# A minibinder for an ascorbate-specific EIIA protein

The target is the EIIA component of the ascorbate-specific phosphotransferase system from the Bacillus cereus group, or possibly one domain of it. The site spans helices, loops and part of a strand, and the binder is a 63-residue helical minibinder.

Target sequence: MHEVFNTTMIHTADAVTSWEEAIRLSAKPLLKADKIENRYIDKMIENVYIMGPYIVIAPGLAFAHARPEDGVKSLGLSMLRLQNPVKFSEMAHHEVQIVLTLAAPDQNGHLELLSKLSQVFSEENAIQKILTFSEEDVVNFIKGE

Starting binder: MKAEEALLKIELYLPPITFLAARLERGGPDEEWYREQLRHYVRQFMEAAEEFIEAAEEEARER

Modelled complex:
């Protein structure tokens, strides 16, 4: 976990103009760290157009992801924190403040990240904690410290 | 829908299913909401699997 997520993987913004921008901003640290190709970002956005907002998995939370062959170079996790929510659809529960981008090149990294994230988001008020923590405290929280 | 497109849906619904199943196993707040969300993703996965089978059989008949 610590190898794939540190403070350089967190971006905080007041708001974004669209869910597409949210995905792009969330993924940018992975692109900068050369963990994904730019086409991975394009594929994540395209998949939402095709399938709807399948990435909104919980109140306030989206897991942006595409397939490994769509441009993953190495295992990575990045996070966008939004002070003001962005809508992924007109449905009420599709307002999101945390967009995680998951890049997994194989099943081992994929399962390990998802298991850890399920632990993190089972914590009471996890979203509110992440939104108010310092970046270093967010990293410690994701690691389970 | 081509078999490849149906397979794409199958692959993309699995991470949410995996996360939600693990989340429910651990327990915590909002369990009813997470159960309904899991049902949603499993239904979508099953529909995609049926589409995959239909598309793969159609492509085999055309060969």
């Amino acid at each position: 976990m610590h190898e794939v997520f540190n403070t350089t993987m967190i971006h905080t913004a007041d708001a974004v103009t669209s869910w597409e921008e949210a995905i792009r901003l969330s993924a940018k640290p992975l692109l900068k760290a050369d963990k994904i190709e730019n086409r991975y970002i394009d594929k994540m956005i395209e998949n939402v157009y095709i399938m709807g907002p399948y990435i909104v998995i919980a109140p306030g939370l989206a897991f942006a992801h595409a397939r490994p062959e769509d441009g993953v170079k190495s295992l990575g996790l990045s996070m966008l924190r939004l002070q003001n929510p962005v809508k992924f659809s007109e449905m009420a529960h599709h307002e999101v403040q945390i967009v995680l981008t998951l890049a997994a090149p194989d099943q081992n990294g994929h399962l390990e990240l998802l298991s850890k994230l399920s632990q993190v988001f089972s914590e009471e008020n996890a979203i509110q904690k992440i939104l108010t923590f310092s970046e270093e405290d967010v990293v410690n929280f994701i690691k389970g410290e | 829908m081509k078999a490849e497109e149906a397979l794409l849906k199958i692959e993309l619904y699995l991470p949410p299913i995996t996360f939600l199943a693990a989340r429910l196993e651990r327990g915590g707040p909002d369990e009813e909401w997470y159960r309904e969300q899991l049902r949603h993703y499993v239904r979508q996965f099953m529909e995609a699997a049926e589409e995959f089978i239909e598309a793969a059989e159609e492509e085999a008949r055309e060969r």

Every structure and binding verdict here is computed, and none is measured. Each round mutates the best binder so far, called the template, and is judged against it.

## The binding face of helix 1

Q: Round 1 changes Leu12 to Tyr, Tyr13 to His and Pro16 to Lys. Leu12 touches the target's Asn47, Met51, Tyr54 and Ala66 and forms a backbone hydrogen bond with its His65. Tyr13 meets target Met51 and Tyr54, and Pro16 meets target Ile57 and His65. What happens?

A: The calculation strongly disfavors the set and finds no reliable binding arrangement. Bulk and charge may suit this largely nonpolar surface poorly, but the mutations cannot be judged separately.

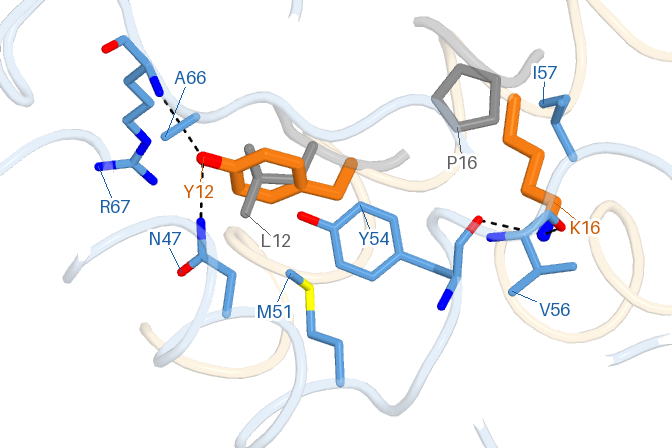
Leu12 to Tyr and Pro16 to Lys near target Met51, Tyr54 and Ile57, with old side chains gray, new ones orange and target residues blue. Each close-up shows one of several predicted models, with close polar atoms joined by dashes; the text counts only contacts that most of the models share.

Q: Round 2 changes Phe19 to Ser, Ala22 to Asn and Arg26 to Thr. Phe19 nestles among target Ile57, Phe63, Leu117, Ser118 and Phe121, while Ala22 grazes its Ser118 and Arg26 touches its Gln119. How does this fare?

A: It underperforms badly in silico, and its position on the target becomes uncertain. Losing a large ring from a hydrophobic patch is a plausible contributor.

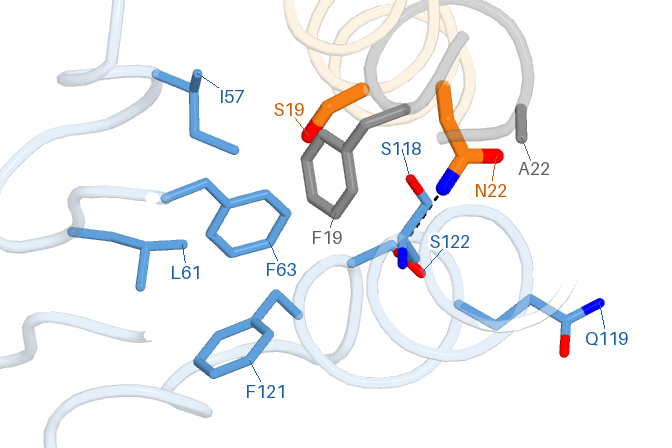
Phe19 to Ser and Ala22 to Asn near target Phe63, Ser118 and Phe121.

## The aromatic residues of helix 2

Q: In round 3, Tyr34, which rests on target Ala58, changes to Lys. What is the effect?

A: The predicted effect is strongly negative, with no dependable model of the complex. A flexible, charged chain probably replaces the ring poorly beside this nonpolar loop.

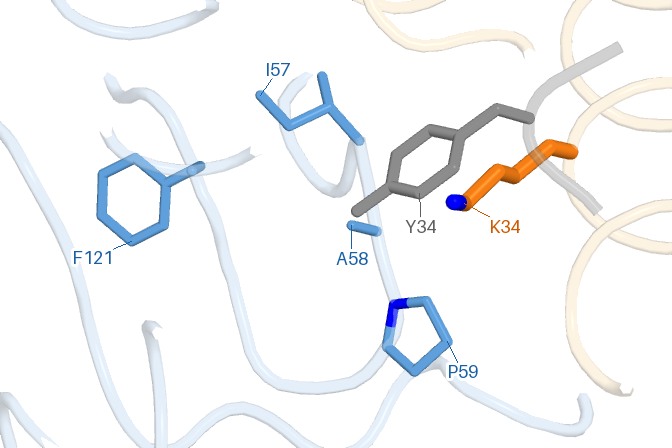
Tyr34 to Lys beside target Ile57, Ala58 and Pro59.

Q: Round 4 changes Tyr13 to Phe, Leu20 to Asp and Tyr41 to Met. Tyr13 contacts target Met51 and Tyr54, and Leu20 brushes its Ile57. Tyr41 hydrogen-bonds to the backbone of target Tyr54 and Val56 and lies against Tyr54 and Ile57. What follows?

A: The set is expected to reduce affinity, and the binder cannot be placed reliably. Met lacks tyrosine's hydroxyl and Asp brings charge toward a hydrophobic residue, so either could contribute.

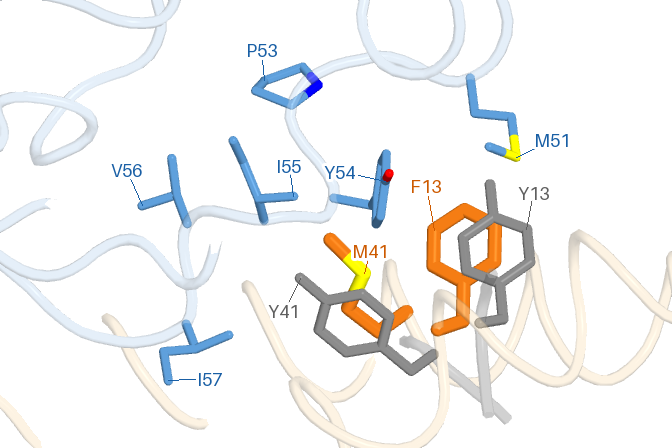
Tyr41 to Met and Tyr13 to Phe near target Met51, Tyr54 and Val56.

Q: Trp33 covers target Ile57, Ala58, Pro59 and His93. What does Trp33 to Phe do in round 5?

A: The predicted effect is neutral, and Trp stays. Phe reaches only target Pro59 and His93. Elsewhere, binder Thr18 gains target Leu111 and binder Arg26 hydrogen-bonds to target Ser122, perhaps offsetting the smaller ring.

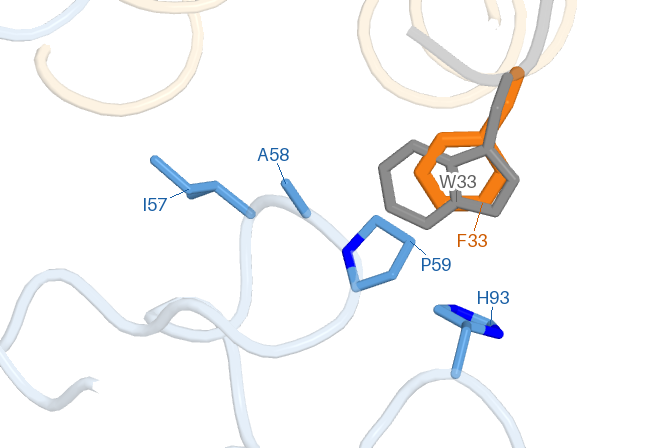
Trp33 to Phe beside target Ile57, Ala58, Pro59 and His93.

## The middle of helix 1

Q: Round 6 changes Glu11 to Asp, Leu12 to Pro and Phe19 to Tyr. Glu11 forms a salt bridge with target Arg67, near its like-charged Glu69. Leu12 sits by target Met51 and Tyr54, and Phe19 occupies the patch around target Phe63. How do they compare?

A: Together they are heavily disfavored by the calculation, which yields no trustworthy complex. Proline may distort the helix, or the added hydroxyl may fit the patch poorly. This round cannot distinguish them.

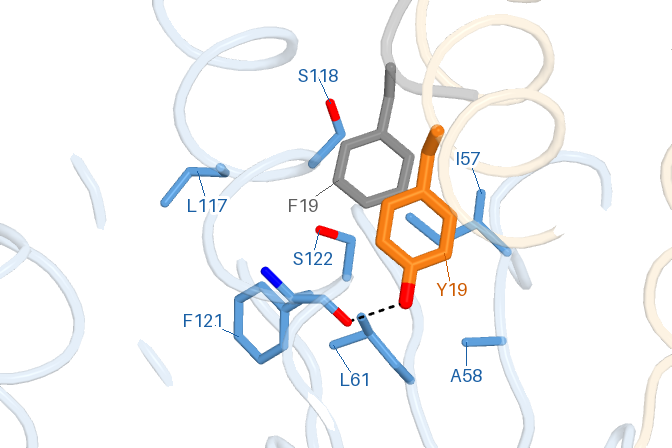
Phe19 to Tyr near target Ile57, Leu117 and Phe121.

Q: Pro15 lies against target His65 and His110. What comes of Pro15 to Val in round 7?

A: It outperforms in silico and becomes the template. Val touches target Phe63, His65 and Leu114. Binder Tyr13 and Asp30 gain hydrogen bonds to the target, while binder Leu12 loses its own. Valine likely helps by reaching hydrophobic neighbors and restoring a backbone NH to the helix.

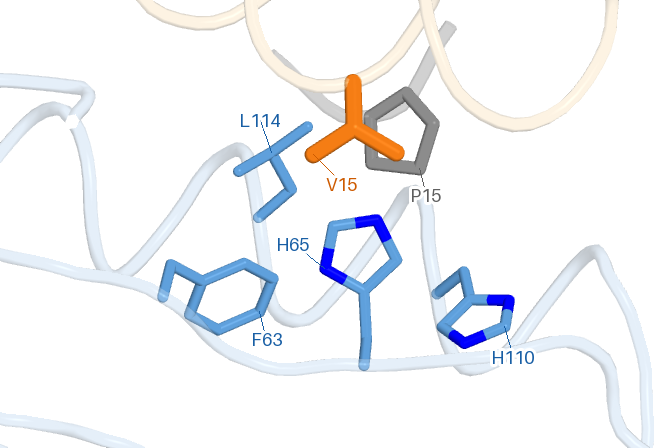
Pro15 to Val among target Phe63, His65, His110 and Leu114.

Q: Round 8 changes Leu12 to Asn, Pro16 to Met and Tyr34 to Phe. Leu12 now touches target Asn47, Met51 and Tyr54, Pro16 its Tyr54, and Tyr34 its Ala58 and Pro59. What results?

A: The combination is expected to enhance affinity, and all three mutations join the template. Asn12 keeps target Met51 and Tyr54 and regains the backbone hydrogen bond with His65. Met16 spans target Tyr54, Ile55, Ile57 and His65, and Phe34 keeps its Ala58. Binder Val15 trades target Phe63 for His110. Methionine's reach may help, but this round does not apportion credit.

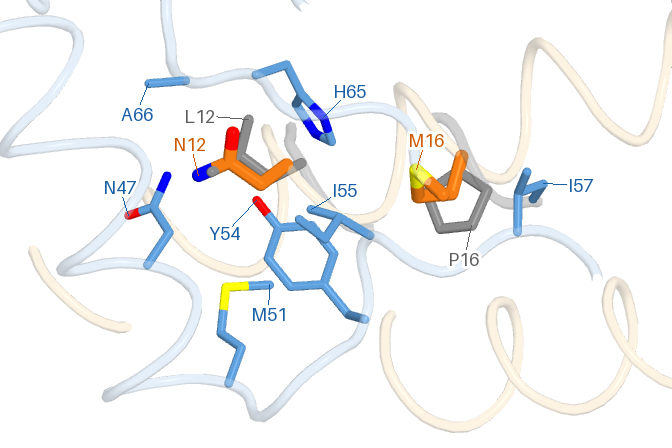
Leu12 to Asn and Pro16 to Met near target Met51, Tyr54, Ile57 and His65.

Q: Round 9 takes Leu20, which leans on target Ile57, to Met. Does it matter?

A: The predicted effect is negative, so Leu stays. Met keeps the same partner, but binder Leu8 and Glu11 lose touch with target Arg67 as Leu8 and Lys9 gain target Met51 and Ile50, respectively. These distant shifts offer no clear explanation.

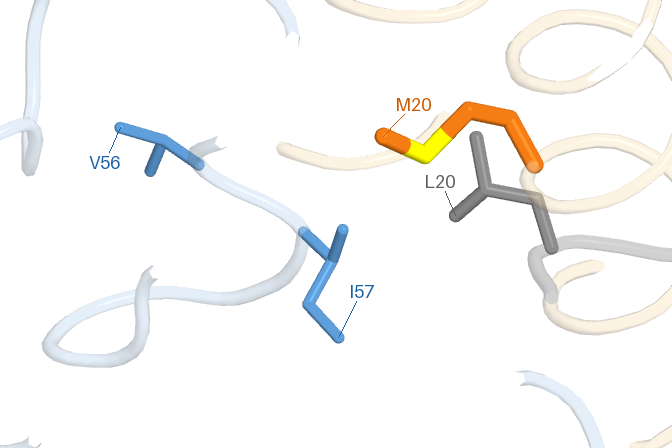
Leu20 to Met beside target Val56 and Ile57.

Q: Round 10 changes Lys9 to Leu, Met16 to Tyr and Thr18 to Val. Lys9 touches target Met51, Met16 spans its Tyr54, Ile55, Ile57 and His65, and Thr18 meets its Leu114. What is the verdict?

A: The set underperforms by a wide margin in silico, and the binder docks differently. Leu9 touches target Met51 and Tyr54, Tyr16 moves to the target's Val56–Pro59 stretch, and Val18 only skims its Ser118 and Ser122. The rigid ring may not fit where methionine does, though it is not tested alone.

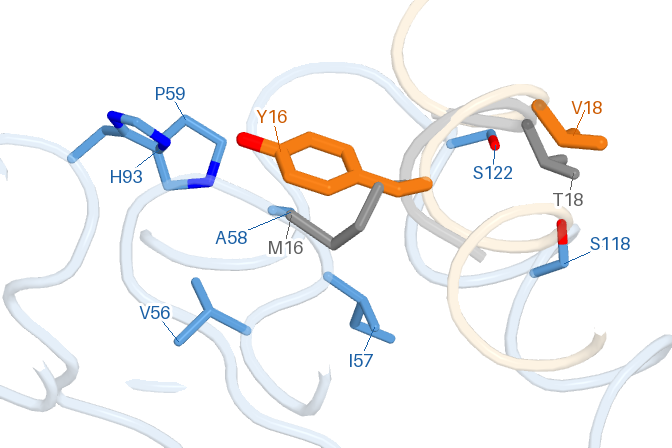
Met16 to Tyr and Thr18 to Val near target Ile57, Pro59 and Ser118, with the old binder overlaid on the new model.

Q: Phe19 now contacts target Ile57, Phe63, Leu117 and Ser118. What about Phe19 to Ile in round 11?

A: This is expected to reduce affinity sharply. Ile reaches only target Leu114, while binder Val15 loses target His110 and binder Tyr41 loses target Ile57. Hydrophobicity alone seems insufficient without the ring's length and shape.

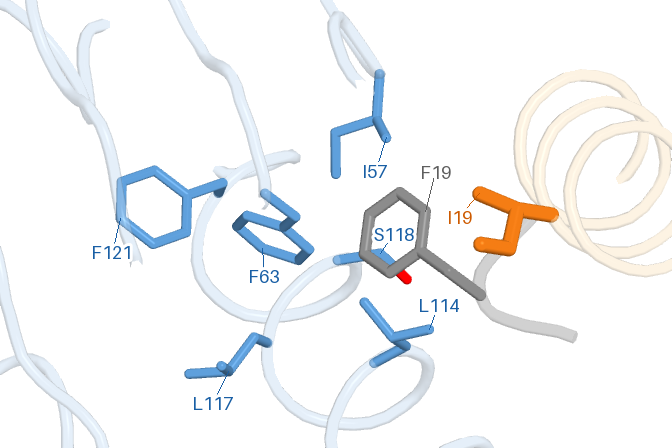
Phe19 to Ile near target Ile57, Phe63, Leu114 and Leu117.

## The flanks and the central patch

Q: Round 12 changes Glu5 to Asp, Arg26 to Tyr and Pro29 to Met. Glu5 touches target Ile50, Arg26 hydrogen-bonds to its Ser118 and touches Gln119, and Pro29 grazes its Ser122, Glu123 and Glu124. How does this turn out?

A: The calculation disfavors it. Asp5 and Met29 make no lasting target contact. Tyr26 lies on target Ser118, Gln119 and Ser122 without the hydrogen bond. Any of these losses might matter.

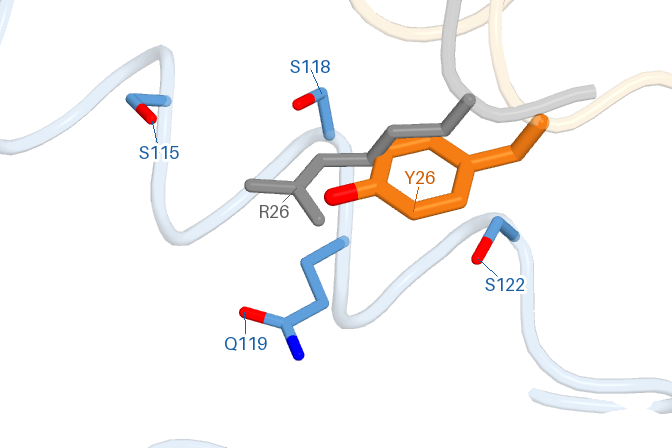
Arg26 to Tyr beside target Ser118, Gln119 and Ser122.

Q: Lys9 rests on target Met51. How does Lys9 to Phe perform in round 13?

A: It underperforms in silico. Phe adds target Ile50, but binder Tyr13 loses target Tyr54. The ring may nudge its neighbor one helical turn away out of place.

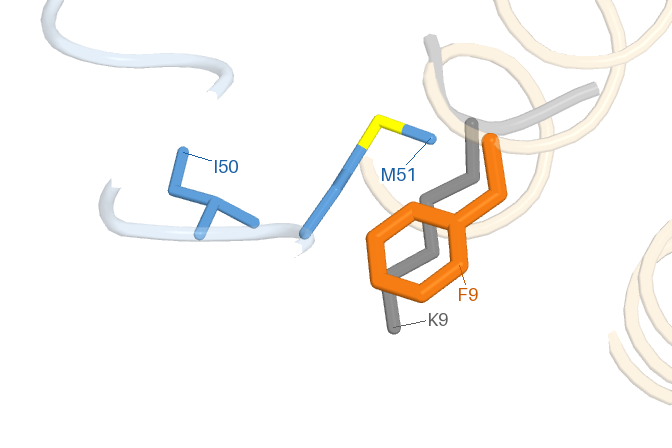
Lys9 to Phe beside target Ile50 and Met51.

Q: Arg23 hydrogen-bonds to the backbone of target Phe121 and lies against Phe121 and Ser122. What does round 14, Arg23 to Pro, bring?

A: The predicted effect is large and negative. Pro touches target Ser118 and Ser122 but cannot donate that hydrogen bond, and binder Arg26 loses its bond to target Ser118. Proline may also bend the helix, and the contacts gained elsewhere apparently do not compensate.

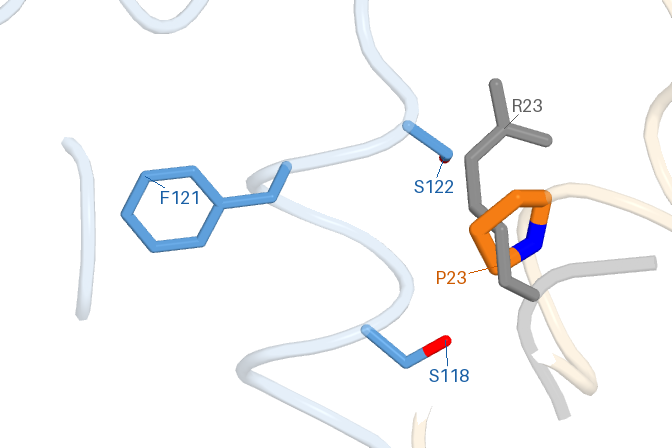
Arg23 to Pro beside target Ser118, Phe121 and Ser122.

Q: Round 15 changes Phe19 to Pro, at the contact with target Ile57, Phe63, Leu117 and Ser118. What happens?

A: It is strongly disfavored by the calculation, with no convincing placement. Like Ile, Pro probably leaves the patch unfilled, and it may also strain the helix.

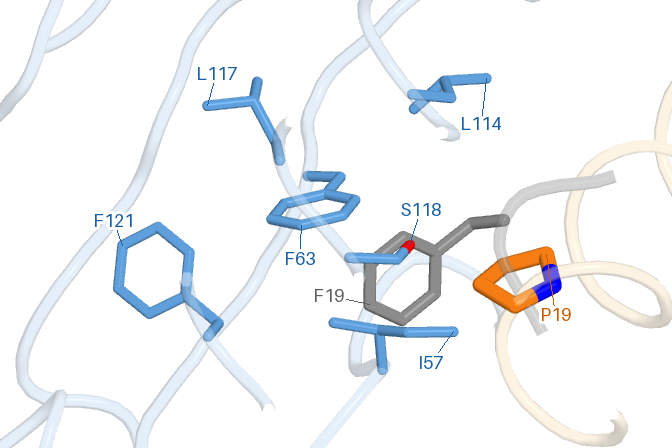
Phe19 to Pro near target Ile57, Phe63 and Leu117.

Q: Leu8 touches target Arg67. What is the effect of Leu8 to Met in round 16?

A: The predicted effect is positive, and Met8 enters the template. It keeps target Arg67 and adds Asn47, Ile50 and Met51, while binder Asn12 settles against target His65. The longer, flexible chain seems to bridge the target's helix and loop.

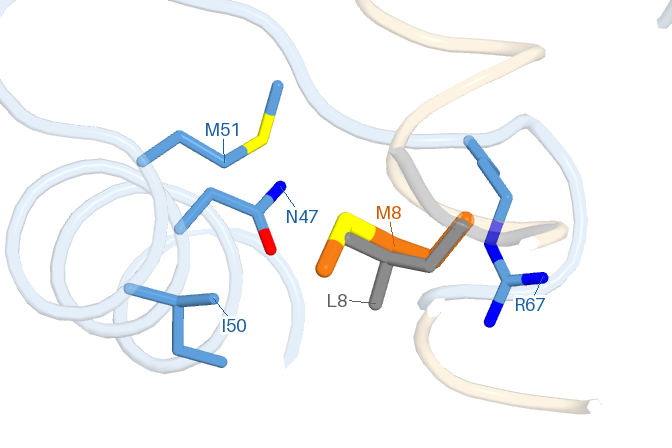
Leu8 to Met among target Asn47, Ile50, Met51 and Arg67.

Q: Round 17 changes Phe34, which sits on target Ala58, to Tyr. How does it compare?

A: It is expected to reduce affinity greatly, so Phe stays. Tyr adds target Pro59, but binder Glu5, Asn12 and Leu20 lose their packing against target Ile50, His65 and Ile57, respectively. The hydroxyl may shift the binder's seating, which suggests Phe34 contributes to the gain in round 8.

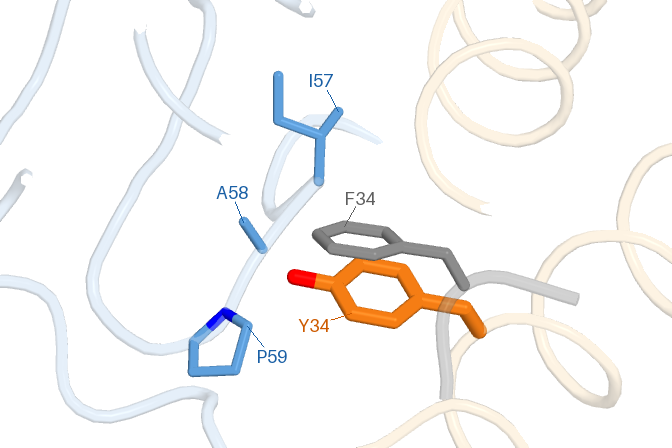
Phe34 to Tyr beside target Ile57, Ala58 and Pro59.

Q: Glu11 lies against target Arg67 and near its Glu69. What does Glu11 to Asp do in round 18?

A: Predicted affinity is about unchanged, and Glu stays. Asp forms a salt bridge with target Arg67 but remains near Glu69, so attraction and repulsion may roughly balance. Binder Gln37 also gains a hydrogen bond to the target's Ile57 backbone.

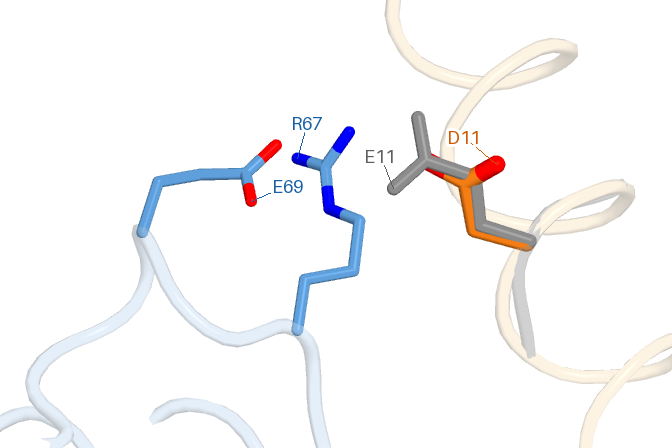
Glu11 to Asp beside target Arg67 and Glu69.

## The whole interface

The best design is the template from round 16, carrying Leu8 to Met, Leu12 to Asn, Pro15 to Val, Pro16 to Met and Tyr34 to Phe. It far outperforms the starting binder in silico, and its interface is predicted with confidence.

Final binder: MKAEEALMKIENYLVMITFLAARLERGGPDEEWFREQLRHYVRQFMEAAEEFIEAAEEEARER

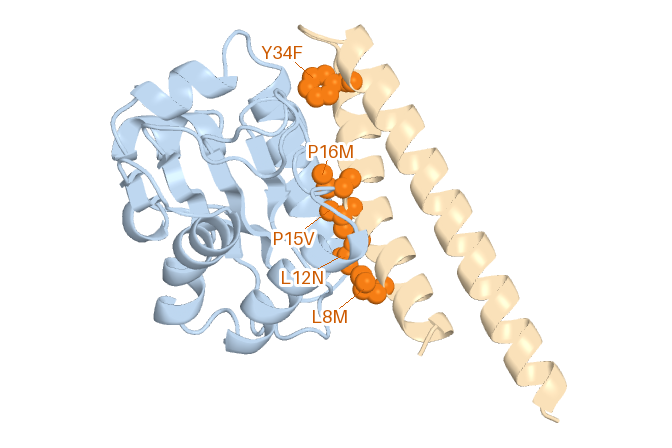
The final complex, with the target pale blue, the binder pale orange and side chains that differ from the start as orange spheres.

The predictions favor a hydrophobic center on helix 1: Phe19 against target Ile57, Phe63 and Leu117, supported by Val15, Leu20 and a flexible Met16. They also favor Met8 reaching toward target Ile50 and Met51. On helix 2, position 34 does best with a ring lacking a hydroxyl, while position 33 accepts Trp or Phe.

Hydrogen bonds surround this center. Binder Arg23 reaches the target's Phe121 backbone, Arg26 its Ser118, Asn12 its His65, and Tyr41 its Tyr54 and Val56 backbone. Of these binder residues only Arg23 is tested alone, so the case for the others is weaker, as it is for Met16. Either acidic residue serves at binder position 11.

The predictions argue against replacing Phe19, putting proline at 19 or 23, Lys or Tyr at 34, Phe at 9 or Met at 20. An added contact is favored only when the rest of the interface still fits.